An antibody Fv against a DUF4261 domain-containing protein

The target is a DUF4261 domain-containing protein from Oscillospiraceae.

Target sequence: MHRNDEMSDRLSWEQHGYYIHLELVKESPNIVNYHTHGLLHSRGNPDFKITDPIDPFMAVSIFRELVELIDQGVGINPGMQIKDILTGLIIEISETNESDMLKITLSKSQLG

Starting heavy chain (HC) and light chain (LC) variable domains, each numbered sequentially: VH: EVQLVESGGGLVQPKGSLKLSCAASGFTFSDFWMNWVRQAPGKGLEWVARIQNKGDQIVTYYADSVKDRFTISRDDSQSMLYLQMNNLKTEDTAMYYCVRGYFFYWGQGTSVTVSS VL: DIQMTQSPASLSASVGETVTITCRASGNVGIQLAWFQQKQGKSPQLLVYNTFKLKDGVPSRFSGSGSGTQYSLKINSLQPEDFGSYYCQHRYSDIYTFGGGTKLEIK

Backbone model:
């Protein structure tokens, strides 16, 4: 399990311009808050949040791939669907109550 | 493979107008921010303009040197990027490059000469 | 607006040497610094983005470093194909600025 700590956050910020927090409630494992910090400052893009109770390492992989798309110049906006990050899954981007945060939702890809 | 092909360059007189085009292929054009970058003969690189992909609305940014004279636009249905250049000056003489996103892919450029 | 001061403007070096090119920003650009190579008669090509990260396919003899307002591109063991012009660029604000360039010539 990735742990949130001050040294790890500082190193990630220095090397990547953002860091990832993985917040879980042990008593209620279906309550999670995986999110990024620092993308607004380093990239001019809102940070990302996942509240689907997926494996934390999957959340990290999704965040890293989304940031790579941003770094290549993809504009990630509410209403977008992103395929091909995870086989068989669609990543859906939506607004949150926070103007500097976008929500990521996973759904299964349908094949024709 | 990603391809960016500029066209529309040429010789034009000062105060004239010219419209540059960039045909894009090999990627989902509507997902990407796009840029124009120029290079005067024997000089360095100068960023000119950026157009973002559509969110609620299309967002554009310009270098101060071209603001109010140049207009960047896009047609996502045809995968085309444009640069409308008005009130041209001799200092606008340059090779103009179509550039995808955060500059990972560049076209070959189209030459604009502004001369009397 | 953030200005980029690139040095040296030109540099002569021999194959096998190690060279360093620097950029100074007039304000803090954080991680948002890139380096480009342009060979004569060709379009520029991205080498390094986010200060440290090599674009796929760029040889590992290239490396980027820096923070805040001072940044460097280092080329270890120069090869004949490395000669050309190099530009830094910041991406911190809504506008982008390139450095003035460094022409790297074979001695």
């Amino acid at each position: 399990m990735h742990r949130n700590d001050e040294m790890s956050d500082r190193l990630s910020w220095e090397q990547h311009g953002y860091y990832i927090h993985l917040e879980l409630v042990k008593e209620s494992p279906n309550i999670v808050n995986y999110h990024t910090h620092g993308l607004l400052h380093s990239r001019g893009n809102p940070d990302f949040k996942i509240t689907d109770p997926i494996d934390p390492f999957m959340a990290v992989s999704i965040f890293r791939e989304l940031v790579e798309l941003i770094d290549q110049g993809v504009g990630i906006n509410p209403g977008m669907q992103i395929k091909d990050i995870l086989t068989g899954l669609i990543i859906e981007i939506s607004e949150t109550n926070e103007s500097d945060m976008l929500k990521i939702t996973l759904s299964k890809s349908q094949l024709g | 493979e990603v391809q960016l092909v500029e066209s529309g360059g040429g010789l034009v007189q000062p105060k004239g107008s010219l419209k540059l085009s960039c045909a894009a292929s090999g990627f989902t054009f509507s997902d990407f921010w796009m840029n124009w970058v120029r290079q005067a003969p024997g000089k360095g690189l100068e960023w000119v303009a950026r157009i973002q992909n559509k969110g609620d609305q299309i967002v554009t940014y310009y270098a101060d040197s071209v603001k109010d004279r140049f207009t960047i636009s896009r047609d996502d249905s045809q995968s085309m990027l444009y640069l409308q250049m008005n009130n041209l000056k001799t200092e606008d003489t340059a090779m103009y490059y179509c550039v995808r996103g955060y500059f990972f892919y560049w076209g070959q450029g189209t030459s604009v000469t502004v001369s009397s | 607006d953030i200005q980029m001061t690139q040095s040296p403007a030109s540099l002569s070096a021999s194959v096998g040497e190690t060279v360093t090119i620097t950029c100074r920003a007039s304000g803090n650009v954080g991680i948002q610094l890139a380096w480009f190579q342009q060979k004569q008669g060709k379009s520029p090509q991205l080498l390094v983005y986010n200060t440290f990260k090599l674009k796929d396919g760029v040889p590992s003899r290239f490396s980027g470093s820096g923070s805040g307002t001072q940044y460097s591109l280092k080329i270890n063991s120069l090869q004949p194909e490395d000669f050309g012009s190099y530009y830094c660029q910041h991406r911190y604000s809504d506008i982008y600025t390139f450095g003035g360039g460094t022409k790297l010539e074979i001695k």

Every structure and outcome here reflects how a prediction model sees the interface, and none is a laboratory measurement.

The first variant combines LC Asn50Leu and LC Lys53Arg, both in CDR-L2. Asn50 hydrogen-bonds to the target's Asp71, and Lys53 forms a salt bridge with Glu68 on the same helix. The predicted effect is strongly negative, and the binder can no longer be placed reliably. Arginine keeps the positive charge, whereas leucine brings no hydrogen-bond donor to the aspartate, so position 50 is the likelier culprit, though the pair cannot be separated.

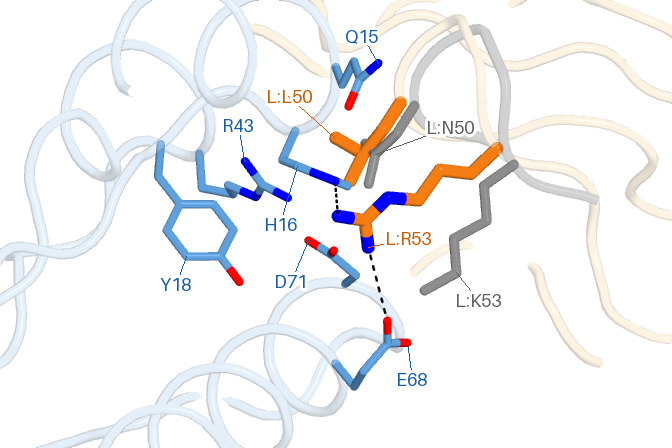
LC Asn50Leu and LC Lys53Arg near target Glu68 and Asp71, with old side chains in gray, new ones in orange and target residues in blue. Only one of the repeated predictions is pictured each time, with dashes for its possible hydrogen bonds; the text goes by what most predictions agree on, which may be fewer bonds.

Next come HC Asp31Gly in CDR-H1 and HC Gly55Leu in CDR-H2. Asp31 makes a main-chain hydrogen bond with target Gly75, while Gly55 only grazes target Asn77. This variant is a far poorer predicted binder, with no trustworthy docking arrangement. Adding one glycine and removing another may disturb the shapes these loops need.

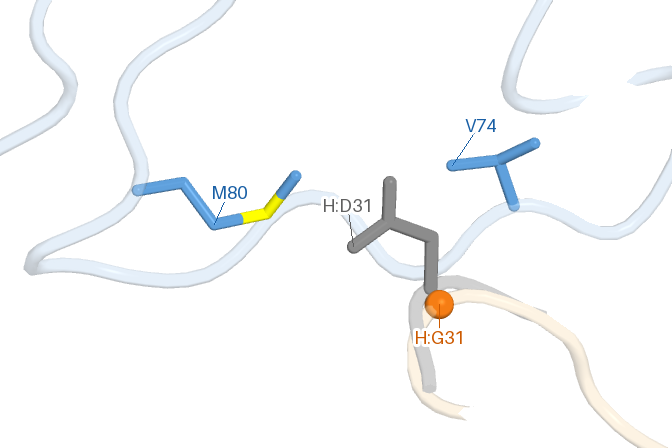
HC Asp31Gly with target Val74 and Met80.

LC Ile31Leu is paired with LC Tyr92Asp. Ile31, in CDR-L1, rests against target His16 and Gly17, and Tyr92, in CDR-L3, against target His41. The modelled interaction gets much weaker, and the binder's position becomes uncertain. Trading an aromatic ring for a small charged group could cost packing, but the fit at 31 may also depend on isoleucine's particular shape.

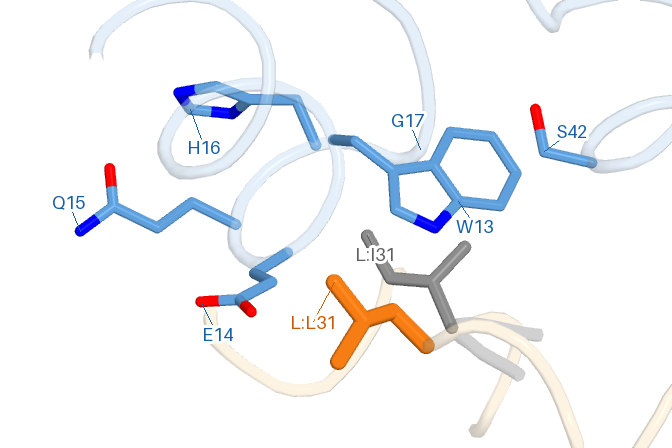
LC Ile31Leu beside target His16 and Gly17.

The starting design, still the running best, now receives HC Tyr102Asn and LC Ser93Asp. Tyr102, in CDR-H3, lies against target Ile70, Asp71 and Gly73, while Ser93, in CDR-L3, has no consistent contact. The pair is predicted to be advantageous and becomes the running best. Asn102 hydrogen-bonds to the backbone of target Ile70 and Asp71, and its own main chain bonds to that of Gln72. The target helix ends here, leaving carbonyls that an amide can plausibly satisfy better than a bulky ring. Asp93 makes no lasting contact, though an indirect contribution is possible. Elsewhere, LC Arg91 gains a hydrogen bond to the backbone of target Arg43, and LC Gln32 loses its bond to that of Ser42.

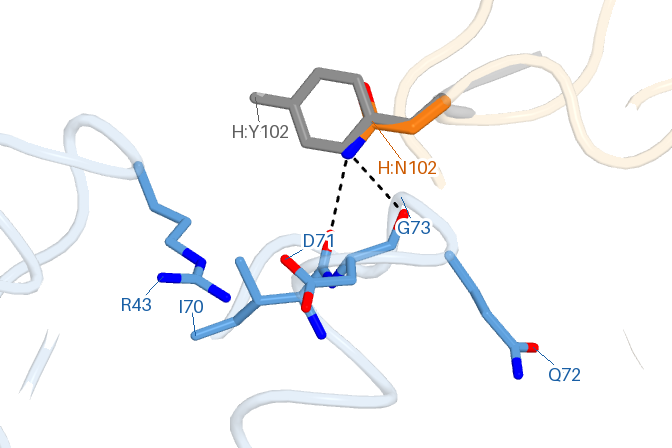
HC Tyr102Asn with target Ile70, Asp71, Gln72 and Gly73.

On that background, HC Asp31Asn and HC Asn102Gln alter the residues bonded to the target backbone at Gly75 and at Ile70 to Gln72, respectively. The result is a better predicted binder, and both mutations enter the running best. Asn31 keeps the main-chain bond to Gly75. Gln102 gives up the bond to Asp71, retains those to Ile70 and Gln72, and fits against Asp71, Gln72 and Gly73. Its extra methylene may add packing without sacrificing the amide, although removing the charge at 31 could help too.

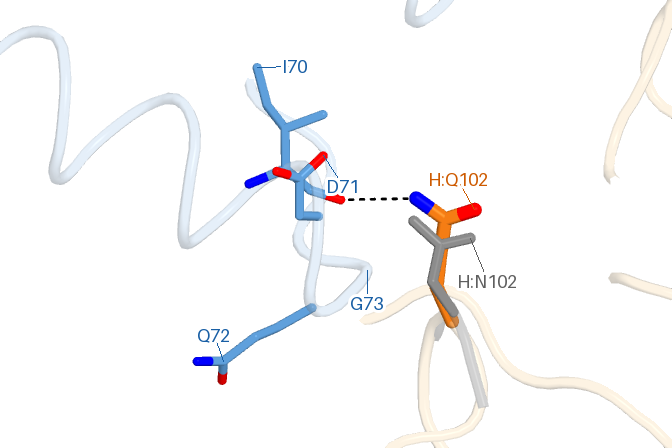
HC Asn102Gln with target Ile70, Asp71, Gln72 and Gly73.

The next variant carries HC Trp33Phe and LC Phe52His. Trp33, in CDR-H1, shares a main-chain hydrogen bond with target Gly73, and Phe52, in CDR-L2, leans on target Gln15. Together they are predicted to destabilize the complex, so the running best stands. Phe33 keeps the bond and also contacts Gly73, while His52 stays against Gln15 and hydrogen-bonds to its backbone. These contacts do not explain the loss.

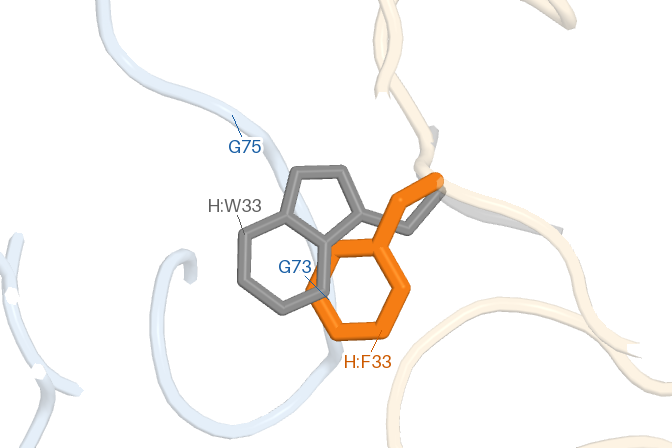
HC Trp33Phe beside target Gly73 and Gly75.

HC Trp33Phe is then tried with HC Phe104His, which replaces a CDR-H3 ring lying against target Gln72. The predicted effect is negative. His104 still meets Gln72 and adds a hydrogen bond to the backbone of target Asp71, HC Phe32 now touches Gln72, and Phe33 behaves as before. Perhaps the smaller rings fill their spaces less well, and a new polar bond does not compensate.

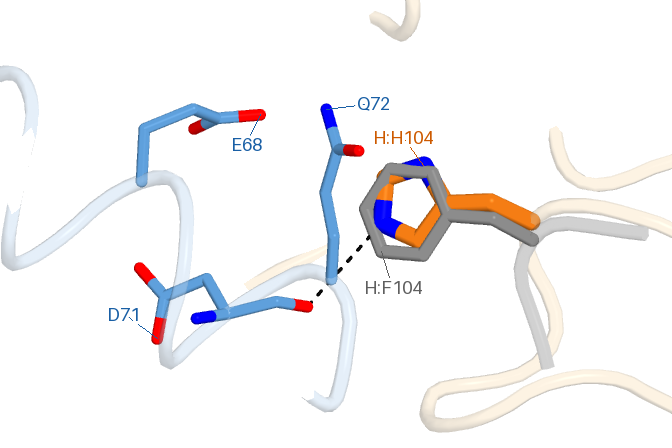
HC Phe104His with target Glu68, Asp71 and Gln72.

Another variant joins HC Trp33Phe to LC Gln32Arg, in CDR-L1, where the glutamine sits against target Arg43. The modelled interaction gets weaker. Arg32 contacts both Ser42 and Arg43 of the target, bringing positive charges together, which may be unfavorable. Phe33 again holds Gly73, but its presence in three poorer variants suggests that the tryptophan offers more than a main-chain bond.

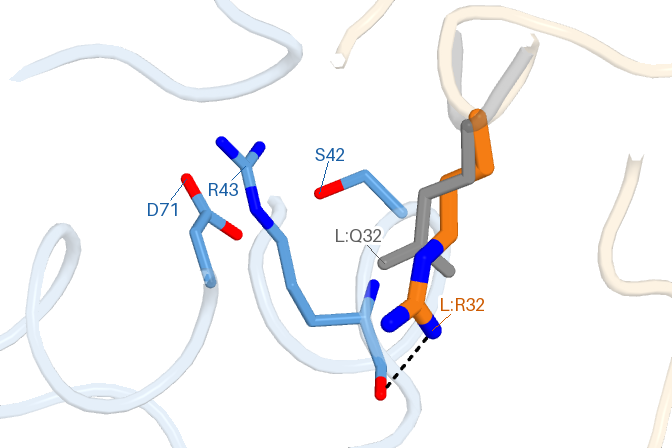
LC Gln32Arg near target Ser42, Arg43 and Asp71.

LC Gln32Arg and LC Phe52His are now combined, changing the side chains against target Arg43 and Gln15. This is a poorer predicted binder than the running best. Arg32 hydrogen-bonds to the backbone of target Ser42 and remains beside Arg43. His52 bonds to the Gln15 backbone but no longer packs there, and LC Tyr49 loses its packing with target Asp71. The added bonds seem not to repay the looser fit.

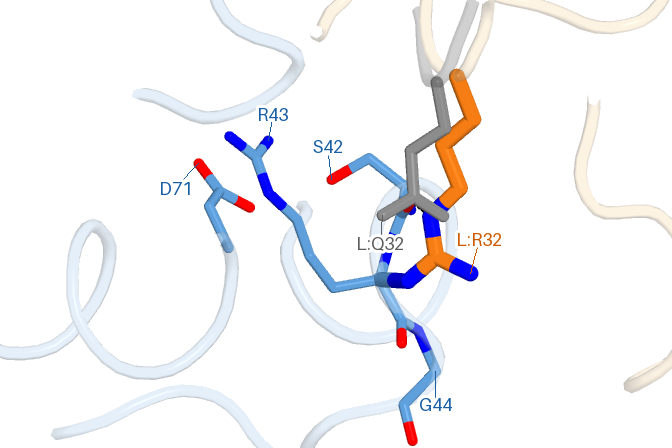
LC Gln32Arg with target Ser42, Arg43, Gly44 and Asp71.

LC Phe52His, at the contact with target Gln15, is next accompanied by LC Tyr96Phe, at a CDR-L3 position with no persistent target contact. The combination is predicted to be damaging. His52 now only brushes Gln15, and Phe96 stays clear of the target. The hydrophobic ring at 52 probably suits this spot better, although losing the hydroxyl at 96 could matter within the Fv.

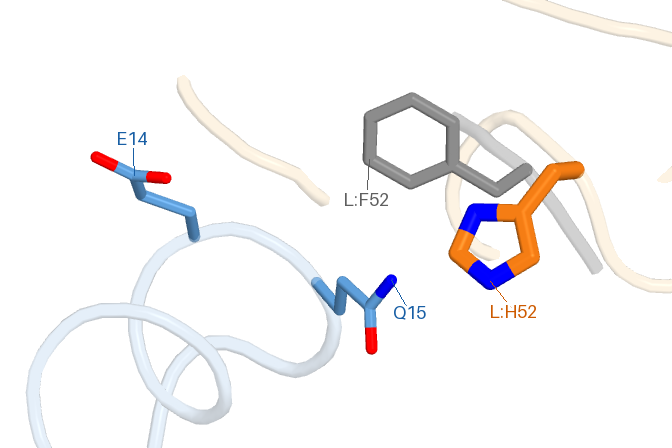
LC Phe52His beside target Glu14 and Gln15.

In the following variant, HC Phe104Trp comes with LC Tyr49Val. Phe104 covers target Gln72, while Tyr49, a framework residue, hydrogen-bonds to target Glu68 and lies against Asp71. The predicted effect is negative. Trp104 contacts Asp71 and Gln72 and bonds to the Asp71 backbone, but Val49 makes no stable contact, and LC Phe52 leaves target Gln15. Valine lacks tyrosine's reach and hydroxyl, which may outweigh anything the larger ring at 104 adds.

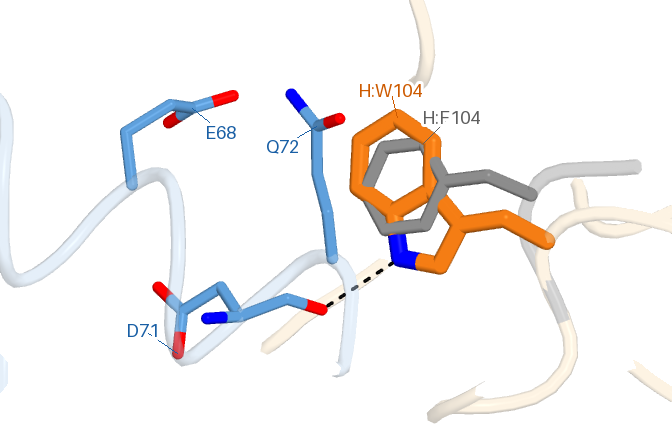
HC Phe104Trp with target Glu68, Asp71 and Gln72.

LC Gln32Thr and LC Asn50Tyr replace the glutamine against target Arg43 and the asparagine bonded to target Asp71. They are predicted to destabilize the complex severely. Thr32 scarcely reaches target Ser42, and Tyr50 lies against Arg43 and Asp71 without the hydrogen bond. LC Lys53 gains a salt bridge with Asp71 but comes close to the like-charged Arg43. HC Asn53 loses its hold on target Gly75, while HC Gly55 gains a backbone bond to Asn77. Changes this widespread suggest that the ring at 50 may shift the whole Fv.

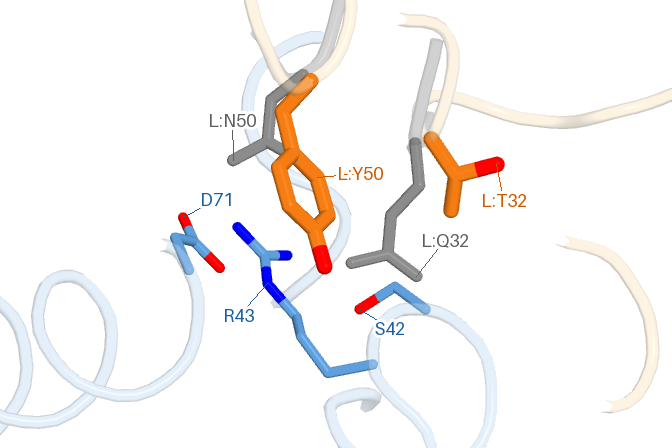
LC Asn50Tyr and LC Gln32Thr with target Ser42, Arg43 and Asp71.

HC Phe104Arg and LC Tyr49Pro exchange the rings that meet target Gln72 and target Glu68 and Asp71, respectively. The modelled interaction gets far weaker. Arg104 contacts Asp71 and bonds to its backbone, but Pro49 has no regular partner. HC Gln102 loses its bond and packing with Gln72, and LC Ile31 leaves target His16, despite new contacts from HC Phe32, Trp33 and Asn53. Besides removing tyrosine's interactions, proline may distort the framework leading into CDR-L2.

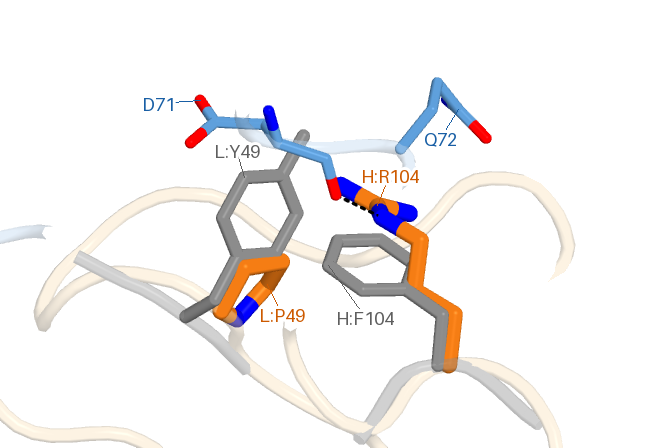
HC Phe104Arg and LC Tyr49Pro near target Asp71 and Gln72, with the old binder laid onto the new pose.

Then HC Phe104Asn is combined with LC Phe52His, altering the rings against target Gln72 and Gln15. The pair is predicted to be highly damaging, and no dependable complex emerges. Since His52 cost less with other partners, the small polar residue at 104 is the likely aggravating factor, perhaps because it leaves Gln72 uncovered.

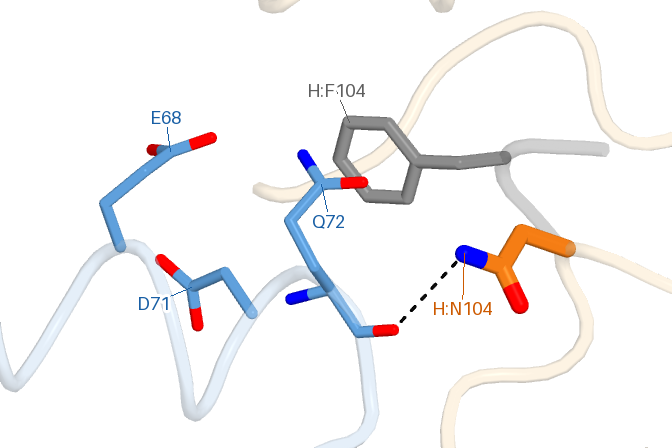
HC Phe104Asn near target Glu68, Asp71 and Gln72.

HC Gln102Leu and LC Tyr49Arg change the glutamine bonded to target Ile70 and Gln72 and the tyrosine at target Glu68 and Asp71. This variant is a much poorer predicted binder. Leu102 touches Asp71 and Gly73 but makes no hydrogen bonds. Arg49 forms salt bridges with both acids, yet LC Phe52 comes away from target Gln15. Matching charges apparently cannot make up for losing the amide, the tyrosine ring, or both.

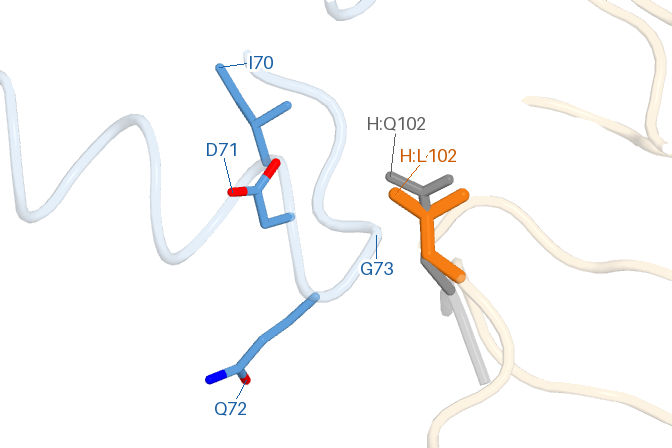
HC Gln102Leu with target Ile70, Asp71, Gln72 and Gly73.

LC Ile31Val shortens the side chain against target His16 and Gly17, and LC Tyr49Trp enlarges the one at target Glu68 and Asp71. The predicted effect is strongly negative. Val31 keeps only His16, and Trp49 lies against both acids without bonding to Glu68. An aromatic ring alone may be insufficient at 49, though the lost packing at 31 could share the blame.

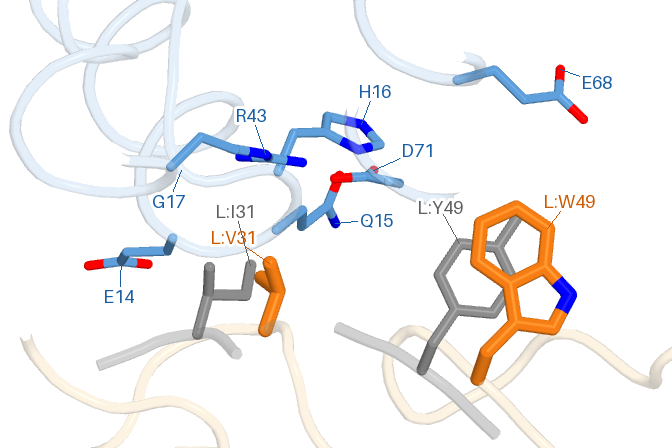
LC Ile31Val and LC Tyr49Trp with target His16, Gly17, Glu68 and Asp71.

HC Trp33Arg, at the main-chain bond to target Gly73, is tried with LC Tyr49His, at the contact with target Glu68 and Asp71. The modelled interaction gets much weaker. Arg33 preserves the bond, but His49 hardly reaches Asp71 and loses Glu68. LC Phe52 parts from target Gln15, while HC Phe32 and LC Gln32 pick up target Gln72 and Ser42. Histidine is probably too short to stand in for tyrosine, and losing the tryptophan may add to the cost.

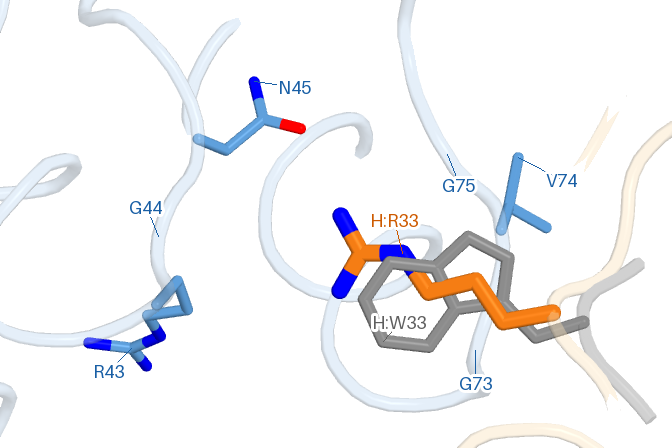
HC Trp33Arg with target Arg43, Gly73, Val74 and Gly75.

The best design overall carries HC Asp31Asn, HC Tyr102Gln and LC Ser93Asp. It is a far better predicted binder than the start, and its interface is modelled with confidence.

Final sequences: VH: EVQLVESGGGLVQPKGSLKLSCAASGFTFSNFWMNWVRQAPGKGLEWVARIQNKGDQIVTYYADSVKDRFTISRDDSQSMLYLQMNNLKTEDTAMYYCVRGQFFYWGQGTSVTVSS VL: DIQMTQSPASLSASVGETVTITCRASGNVGIQLAWFQQKQGKSPQLLVYNTFKLKDGVPSRFSGSGSGTQYSLKINSLQPEDFGSYYCQHRYDDIYTFGGGTKLEIK

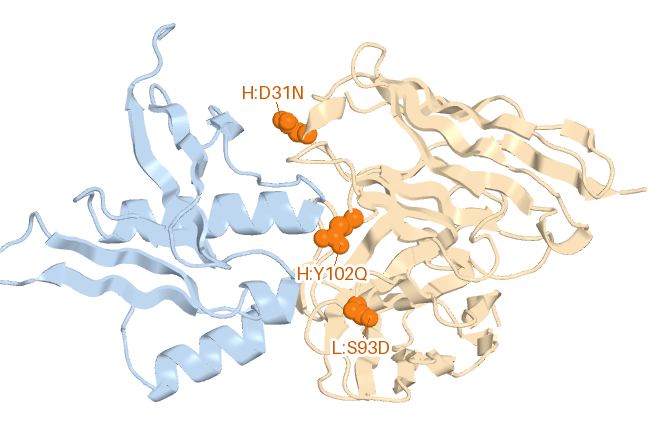
The whole final complex, with the target in pale blue, the binder in pale orange and the side chains that differ from the start as orange spheres.

The predictions favor a binder that grips the target from Glu68 to Gly75, where a helix ends and turns into a loop. HC position 102 does best with an amide, with glutamine combining backbone hydrogen bonds and close packing. HC Asn31, Trp33 and Asn53 bond to the loop's backbone at Gly73 and Gly75, HC Phe32 lies against Gly73 and Val74, and HC Phe104 covers Gln72. The acidic Glu68 and Asp71 suit well-placed donors and a positive charge, supplied by LC Tyr49, Asn50 and Lys53. Around this core, hydrophobic LC Ile31 and Phe52 meet target Gln15 to Gly17, neutral LC Gln32 rests on target Arg43, and LC Arg91 bonds to that residue's backbone.

Because the mutations came in pairs, individual preferences remain inferences. Still, the predictions argue against replacing LC Tyr49 or HC Trp33, putting leucine or tyrosine at LC 50 or HC 102, placing arginine at LC 32, and swapping the phenylalanines at HC 104 and LC 52 for polar residues, even when the swap adds a hydrogen bond.